# Mutations in a nanobody designed against acylphosphatase

The target, a bacterial acylphosphatase: MVRFYFRFTGRVQGVGFRFFVAMNAERCHLTGWVKNMSDGSVTAEVQGTRVEIEKFLNLIQTGNRFVRVDEIEKEERPYEENEKRFHVRY

The starting nanobody, numbered sequentially like the target: EVQLVESGGGLVQPGGSLRLSCAASGFTFSNYYMSWVRQAPGKGLEWIGRIQLLDITDYNPSLESLVTISRDNSKNTLYLQMNSLRAEDTATYYCARDKKYTPGGSAEDLDYWGQGTTVTVSS

Co-folded model of the target and the binder:
Amino acid sequence: MVRFYFRFTGRVQGVGFRFFVAMNAERCHLTGWVKNMSDGSVTAEVQGTRVEIEKFLNLIQTGNRFVRVDEIEKEERPYEENEKRFHVRY
Amino acid sequence: EVQLVESGGGLVQPGGSLRLSCAASGFTFSNYYMSWVRQAPGKGLEWIGRIQLLDITDYNPSLESLVTISRDNSKNTLYLQMNSLRAEDTATYYCARDKKYTPGGSAEDLDYWGQGTTVTVSS
């Protein structure tokens, strides 16, 4: 079980991306959160197995023509044992 | 300018091991899947495998017991570890930039290739 932080930059706000991320995170049995940032990026933390997180990344890659991610930043984070859900944060 | 430079090739005895490196520059290395491909003399291209963003790898099933792909994003370097080498593994080995991780966008795979590094397995 691992936890990753992601920052997505590009045309990622105002296009339903946060909800698309949340839907696919739940499909892959991941817990964490996703949030719009004031600089126009979307950030998330997700946790699960590396296989599940990679599957999640692949699923969000192809599913929404209104989203365009130009860059992704990623960083491993400490695992949170009691996190049970994936949330959209505001 | 995108550049990929393979190194680490050479002469190795049967049963030996070798690690190849691929130094990448001119692009955001950590945002791309990366592949290794080889070509034996007089043969076609044979895809070895790819490594994804979180280091999950997909291998050619015929080679998966012989090879391990890894990457070090802090050094912009892709690696291919090969073990238990045989004469049939004699080839030029190429690294290639695979698709960019681009949700919502299109990306071409294997769009830039290195010059290759030659591995010769001979007794």
């Amino acid at each position: 079980m691992v936890r990753f932080y992601f920052r997505f930059t590009g045309r990622v706000q105002g296009v339903g991306f946060r909800f698309f991320v949340a839907m696919n995170a739940e499909r892959c049995h991941l817990t964490g959160w996703v949030k719009n940032m004031s600089d126009g990026s979307v950030t998330a933390e997700v946790q699960g197995t590396r296989v599940e997180i990679e599957k999640f990344l692949n699923l969000i890659q192809t599913g929404n023509r209104f989203v365009r991610v130009d860059e992704i930043e990623k960083e491993e984070r400490p695992y949170e044992e009691n996190e049970k859900r994936f949330h959209v944060r505001y | 300018e995108v550049q990929l430079v393979e190194s680490g090739g050479g002469l190795v005895q049967p049963g030996g091991s070798l690690r190849l490196s691929c130094a990448a520059s001119g692009f955001t290395f950590s945002n791309y899947y990366m592949s290794w491909v080889r070509q034996a003399p007089g043969k076609g291209l044979e895809w070895i495998g790819r490594i994804q963003l979180l280091d999950i790898t997909d291998y050619n099933p015929s080679l998966e017991s012989l090879v391990t792909i890894s990457r070090d994003n802090s050094k912009n370097t892709l690696y291919l570890q090969m073990n238990s080498l045989r004469a049939e593994d004699t080839a030029t080995y190429y690294c290639a930039r695979d698709k960019k991780y681009t949700p919502g966008g299109s990306a071409e795979d294997l769009d830039y290739w290195g010059q290759g590094t030659t591995v010769t397995v001979s007794s």

All structures and binding outcomes described here were predicted by a computational model, and none was measured experimentally.

## Asparagine 31 to arginine

Mutating asparagine 31 to arginine in CDR1 gave a far poorer predicted binder than the starting nanobody. Asn31 had rested against the target's Ile72 and hydrogen bonded to its backbone, whereas the mutant could not be placed reliably. Arginine was probably too long to reproduce this close contact. The parent sequence was kept.

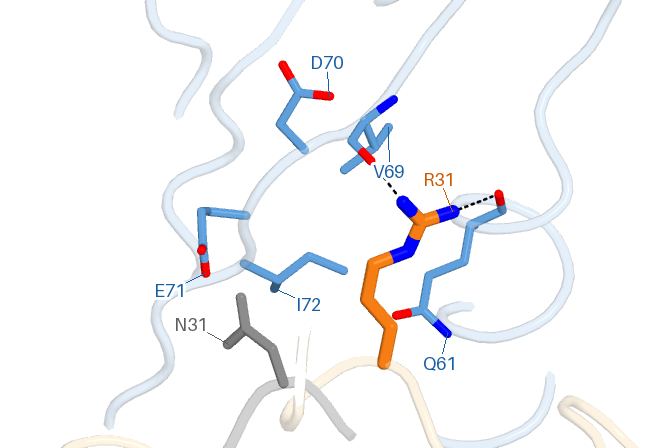
Asparagine 31 (gray) to arginine (orange), with target residues including Asp70, Glu71 and Ile72 in blue. Each close-up shows one of several predicted models, with close polar atoms joined by dashes; the text goes by what most predictions agree on, which may be fewer bonds.

## Glycine 104 to aspartate

Changing glycine 104 to aspartate in CDR3 was expected to reduce affinity, and the mutation was dropped. Gly104 had shared a backbone-to-backbone hydrogen bond with the target's Gln61. No dependable complex emerged with aspartate, perhaps because a charged side chain crowded this close approach.

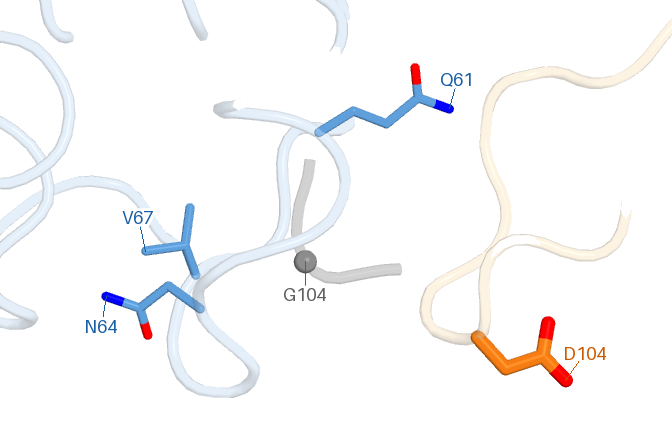
Glycine 104 to aspartate, overlaid on the parent pose beside target Gln61, Asn64 and Val67.

## Leucine 53 to tryptophan and leucine 54 to isoleucine

Two CDR2 mutations, leucine 53 to tryptophan and leucine 54 to isoleucine, together ranked lower than the parent sequence. Leu53 had lain against the target's Leu57, while Leu54 occupied a largely hydrophobic patch including target Phe4, Phe6 and Ile53. The mutant's position was uncertain. Both replacements were hydrophobic, which suggested a problem of shape, although their effects could not be separated.

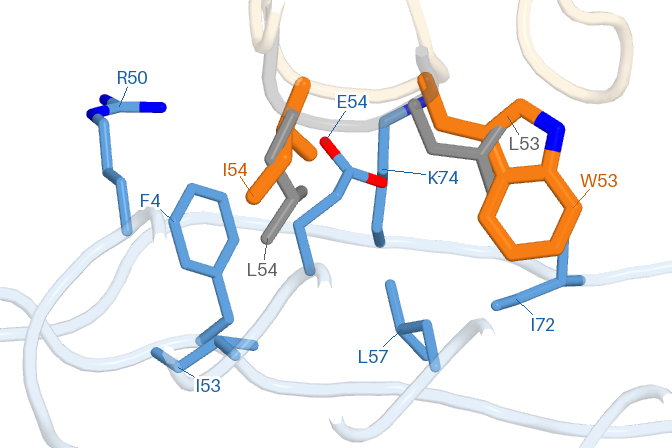
Leucine 53 to tryptophan and leucine 54 to isoleucine, overlaid on the parent pose near target Phe4, Ile53 and Leu57.

## Leucine 54 to glutamate and tyrosine 101 to threonine

The combination of leucine 54 to glutamate in CDR2 and tyrosine 101 to threonine in CDR3 came out far behind in the prediction. Tyr101 had contacted the target's Leu57, Gln61 and Ile72, with a hydrogen bond to the Leu57 backbone. The model found no convincing arrangement for the mutant. A charge facing the hydrophobic patch, the loss of the ring, or both could have been responsible.

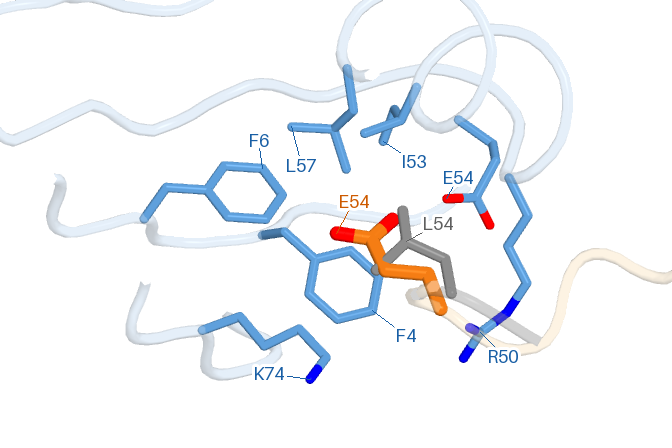
Leucine 54 to glutamate, overlaid on the parent pose near target Phe4, Phe6 and Ile53.

## Serine 30 to glycine and lysine 100 to glycine

Mutating serine 30 to glycine in CDR1 and lysine 100 to glycine in CDR3 gave a better predicted binder, which became the parent sequence. Gly30 preserved a backbone hydrogen bond to the target's Lys74. Gly100 only grazed target Gln61 and Thr62, giving up the lysine's hydrogen bonds to Gln61 and Asp70. Elsewhere, the binder's Leu54 exchanged packing against target Leu57 and Lys74 for Arg50, and its Asn31 stopped resting on target Ile72.

These contacts did not explain the gain. Glycine may have let the loops settle more comfortably, but neither mutation was tested alone.

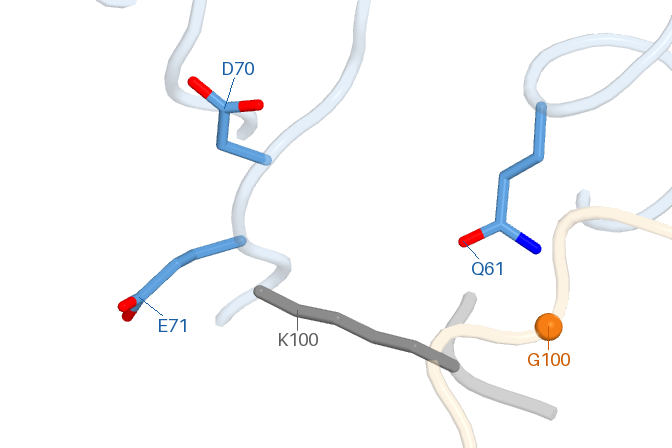
Lysine 100 to glycine, with target Gln61, Asp70 and Glu71.

## Tyrosine 101 to proline

The CDR3 mutation of tyrosine 101 to proline was expected to enhance affinity greatly and was carried forward. In the parent sequence, Tyr101 now hydrogen bonded to the backbone of target Val69. Proline instead sat against Asn58, Gln61 and Thr62 on the target helix, while the binder's Tyr33 lost its hydrogen bond to Asn58. The compact ring plausibly fitted the helix surface while restricting the loop's flexibility.

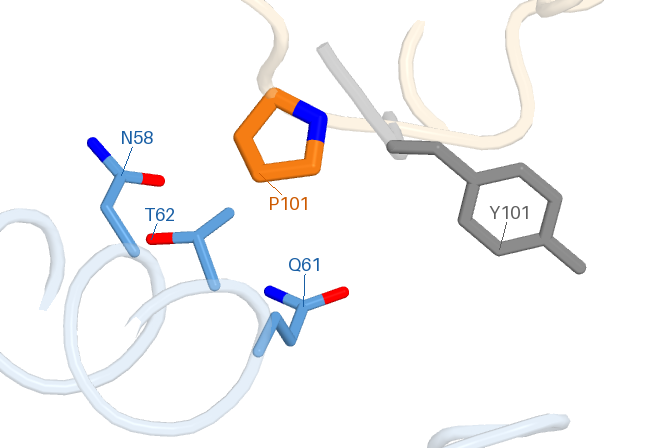
Tyrosine 101 to proline, with the parent overlaid on the new pose beside target Asn58, Gln61 and Thr62.

## Aspartate 55 to arginine

With aspartate 55 changed to arginine in CDR2, the nanobody ranked far lower. The backbone of Asp55 had hydrogen bonded to the target's Glu54, and the mutant had no well-defined placement. Arginine might seem a natural partner for glutamate, but the charge reversal could have disturbed the loop or repelled the target's nearby Arg50.

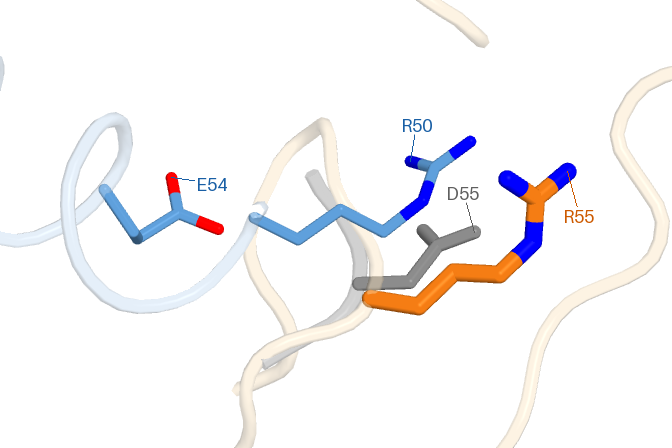
Aspartate 55 to arginine, overlaid on the parent pose beside target Arg50 and Glu54.

## Leucine 54 to lysine

A large loss of affinity was predicted for leucine 54 to lysine. This CDR2 leucine had nestled among the target's Phe4, Phe6, Arg50 and Ile53, but no reliable complex was obtained with lysine. A positive charge was probably costly to bury among nonpolar groups and beside an arginine.

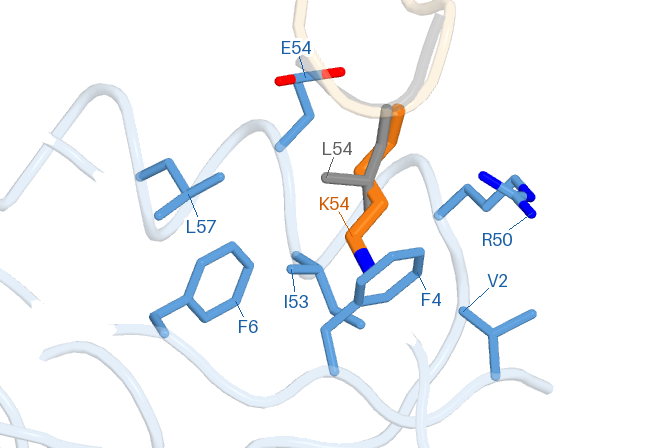
Leucine 54 to lysine, overlaid on the parent pose near target Phe4, Phe6, Arg50 and Ile53.

## Asparagine 31 to glutamate

Changing asparagine 31 to glutamate in CDR1 left the design far behind in the prediction. Asn31, by then hydrogen bonded to the backbone of target Lys74, gave way to a side chain that merely leaned on Glu73. The binder's Tyr33 regained its bond to target Asn58. Unlike an amide, a carboxylate cannot donate a hydrogen bond, which may explain why the backbone contact disappeared.

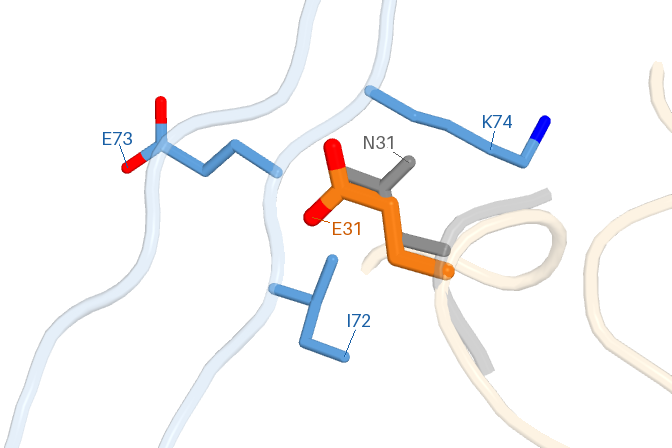
Asparagine 31 to glutamate, with target Ile72, Glu73 and Lys74.

## Leucine 54 to isoleucine

Tested alone, leucine 54 to isoleucine produced a much poorer predicted binder. Isoleucine still touched the target's Phe4, Arg50 and Ile53 and added packing against Glu54 and Lys74, but no longer reached Phe6. The binder's Leu53 and Pro101 lost contact with target Ile72 and Gln61, respectively, although Tyr33 again bonded to target Asn58. Branching nearer the backbone appeared to spoil the fit and shift the wider interface.

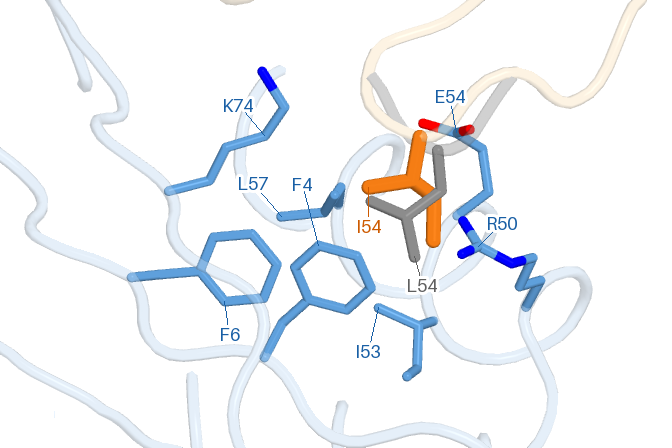
Leucine 54 to isoleucine, with target Phe4, Phe6, Arg50 and Ile53.

## Leucine 53 to glycine

The mutation of leucine 53 to glycine in CDR2 ranked far below the parent sequence. Leu53 had bridged the target's helical Leu57 and strand residue Ile72, with its backbone bonded to Glu54. The glycine variant could not be positioned with confidence, probably reflecting lost hydrophobic contact and a looser loop.

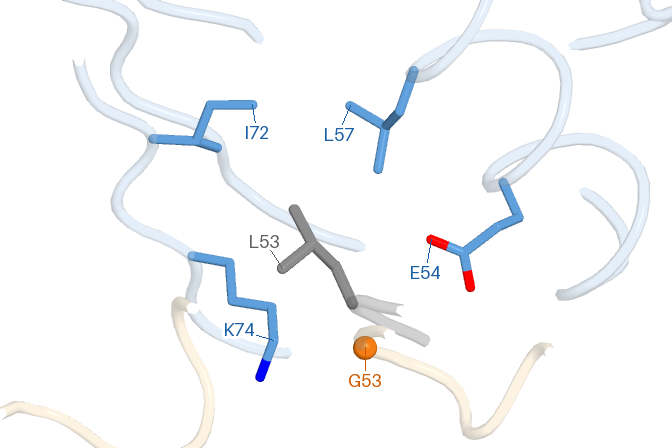
Leucine 53 to glycine, overlaid on the parent pose near target Glu54, Leu57 and Ile72.

## Alanine 107 to valine

Mutating alanine 107 to valine in CDR3 put the design ahead in the prediction, and valine entered the parent sequence. Neither residue touched the target consistently, so the contacts offered no explanation. An indirect effect on loop conformation was possible.

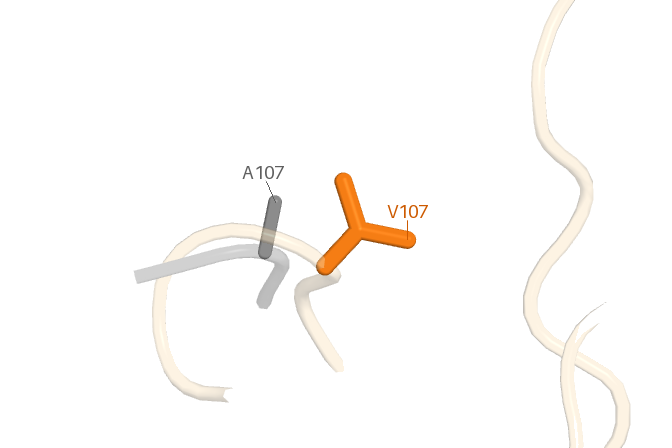
Alanine 107 to valine, with no target residue close enough to be drawn.

## Asparagine 31 to arginine in the Val107 background

In this parent sequence, asparagine 31 to arginine was expected to reduce affinity sharply. Arginine formed salt bridges with the target's Glu71 and Glu73 but lost the hydrogen bond to the Lys74 backbone. The binder's Leu53, Leu54 and Pro101 also lost packing against target Ile72, Arg50 and Gln61, respectively, while Tyr33 gained a bond to target Asn58 and Leu54 settled against target Glu54. Since both charges had fared badly at position 31, a short side chain bonding to the strand backbone seemed more valuable than charge pairing.

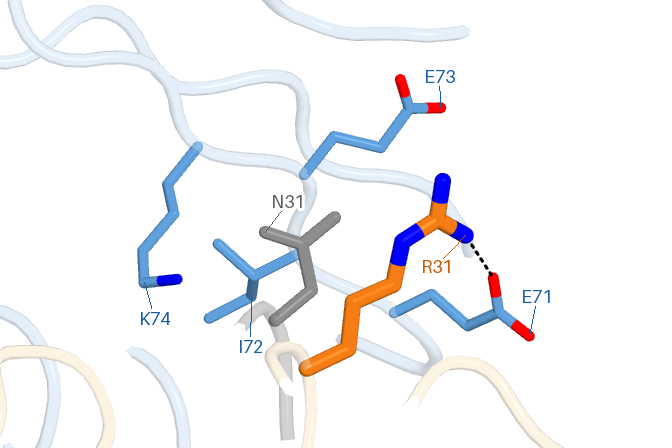
Asparagine 31 to arginine, with target Glu71, Ile72, Glu73 and Lys74.

## Tyrosine 33 to leucine

The trial of tyrosine 33 to leucine in CDR1 yielded a poorer predicted binder. Tyr33 had hydrogen bonded to the target's Gln61, which leucine scarcely reached. A new bond between the binder's Tyr32 and target Glu71 apparently did not make up for the tyrosine's length and hydroxyl group.

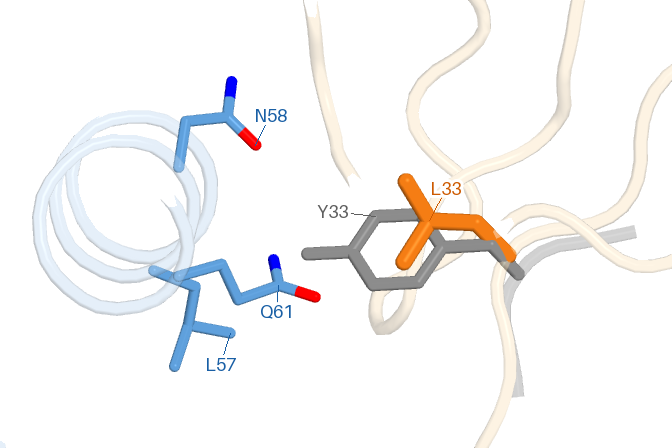
Tyrosine 33 to leucine, with target Leu57, Asn58 and Gln61.

## Leucine 53 to glycine in the Val107 background

When leucine 53 to glycine was repeated, it again ranked far lower. Here Leu53 had contacted the target's Lys74 as well as Leu57 and Ile72, and removing its side chain once more left the complex unresolved. This supported a role for the leucine as a hydrophobic anchor.

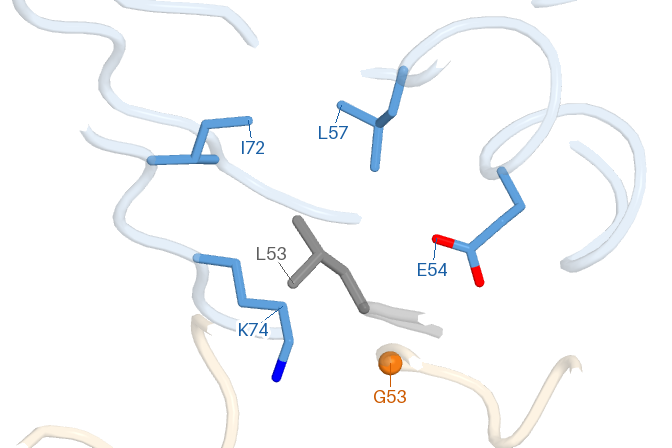
Leucine 53 to glycine, overlaid on the parent pose near target Leu57, Ile72 and Lys74.

## Proline 101 to phenylalanine

Predicted affinity fell steeply on changing proline 101 to phenylalanine in CDR3. Close packing against the target's Asn58, Gln61 and Thr62 gave way to glancing contact with Gln61, Thr62 and Val69, and the binder's Leu54 lost target Phe6. With tyrosine also ranking well below proline, the position seemed to suit a small, constrained residue better than an aromatic one.

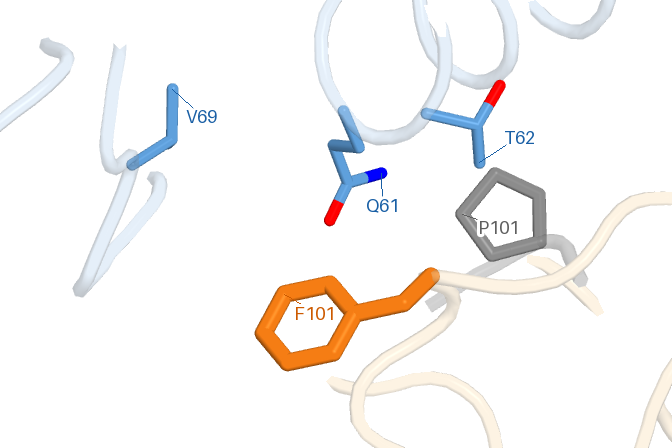
Proline 101 to phenylalanine, with the parent overlaid on the new pose beside target Gln61, Thr62 and Val69.

## The resulting design and the target's preferences

The best design combined serine 30 to glycine, lysine 100 to glycine, tyrosine 101 to proline and alanine 107 to valine. It ranked far higher than the starting nanobody, and its interface was predicted with moderate confidence.

Its sequence was: EVQLVESGGGLVQPGGSLRLSCAASGFTFGNYYMSWVRQAPGKGLEWIGRIQLLDITDYNPSLESLVTISRDNSKNTLYLQMNSLRAEDTATYYCARDKGPTPGGSVEDLDYWGQGTTVTVSS

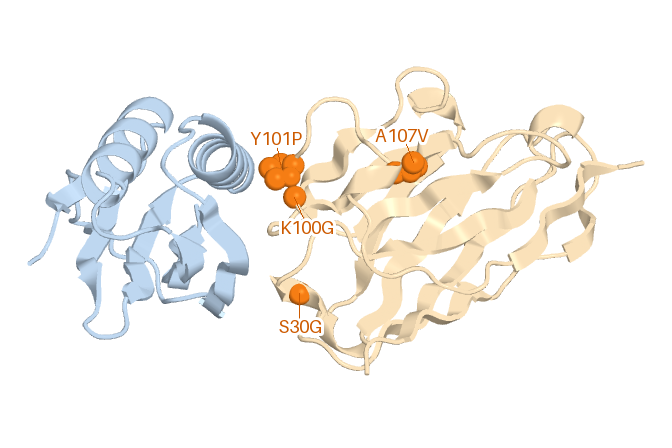
The final complex, with the target in pale blue, the binder in pale orange and the mutated side chains as orange spheres.

The predictions favored a binder anchored by two CDR2 leucines, with Leu53 against the target's Leu57, Ile72 and Lys74, and Leu54 against Phe4, Phe6, Arg50 and Ile53. Around them, the backbone of binder residues 53 to 56 hydrogen bonded to target Glu54, and Gln52 bonded to target Asn58. In CDR1, neutral hydrogen bonding side chains were preferred: Asn31 for the target's Lys74 backbone and Tyr33 for its Gln61. In CDR3, the model favored a compact proline at 101 against the target helix. The glycine pair at 30 and 100 and the valine at 107 helped for less evident reasons.

The predictions argued against charge at binder positions 31 and 54, arginine at 55, aspartate at 104, glycine at 53, leucine at 33 and aromatic rings at 101. Even isoleucine was a poor substitute for Leu54, suggesting that this surface rewarded precise shape over hydrophobicity alone.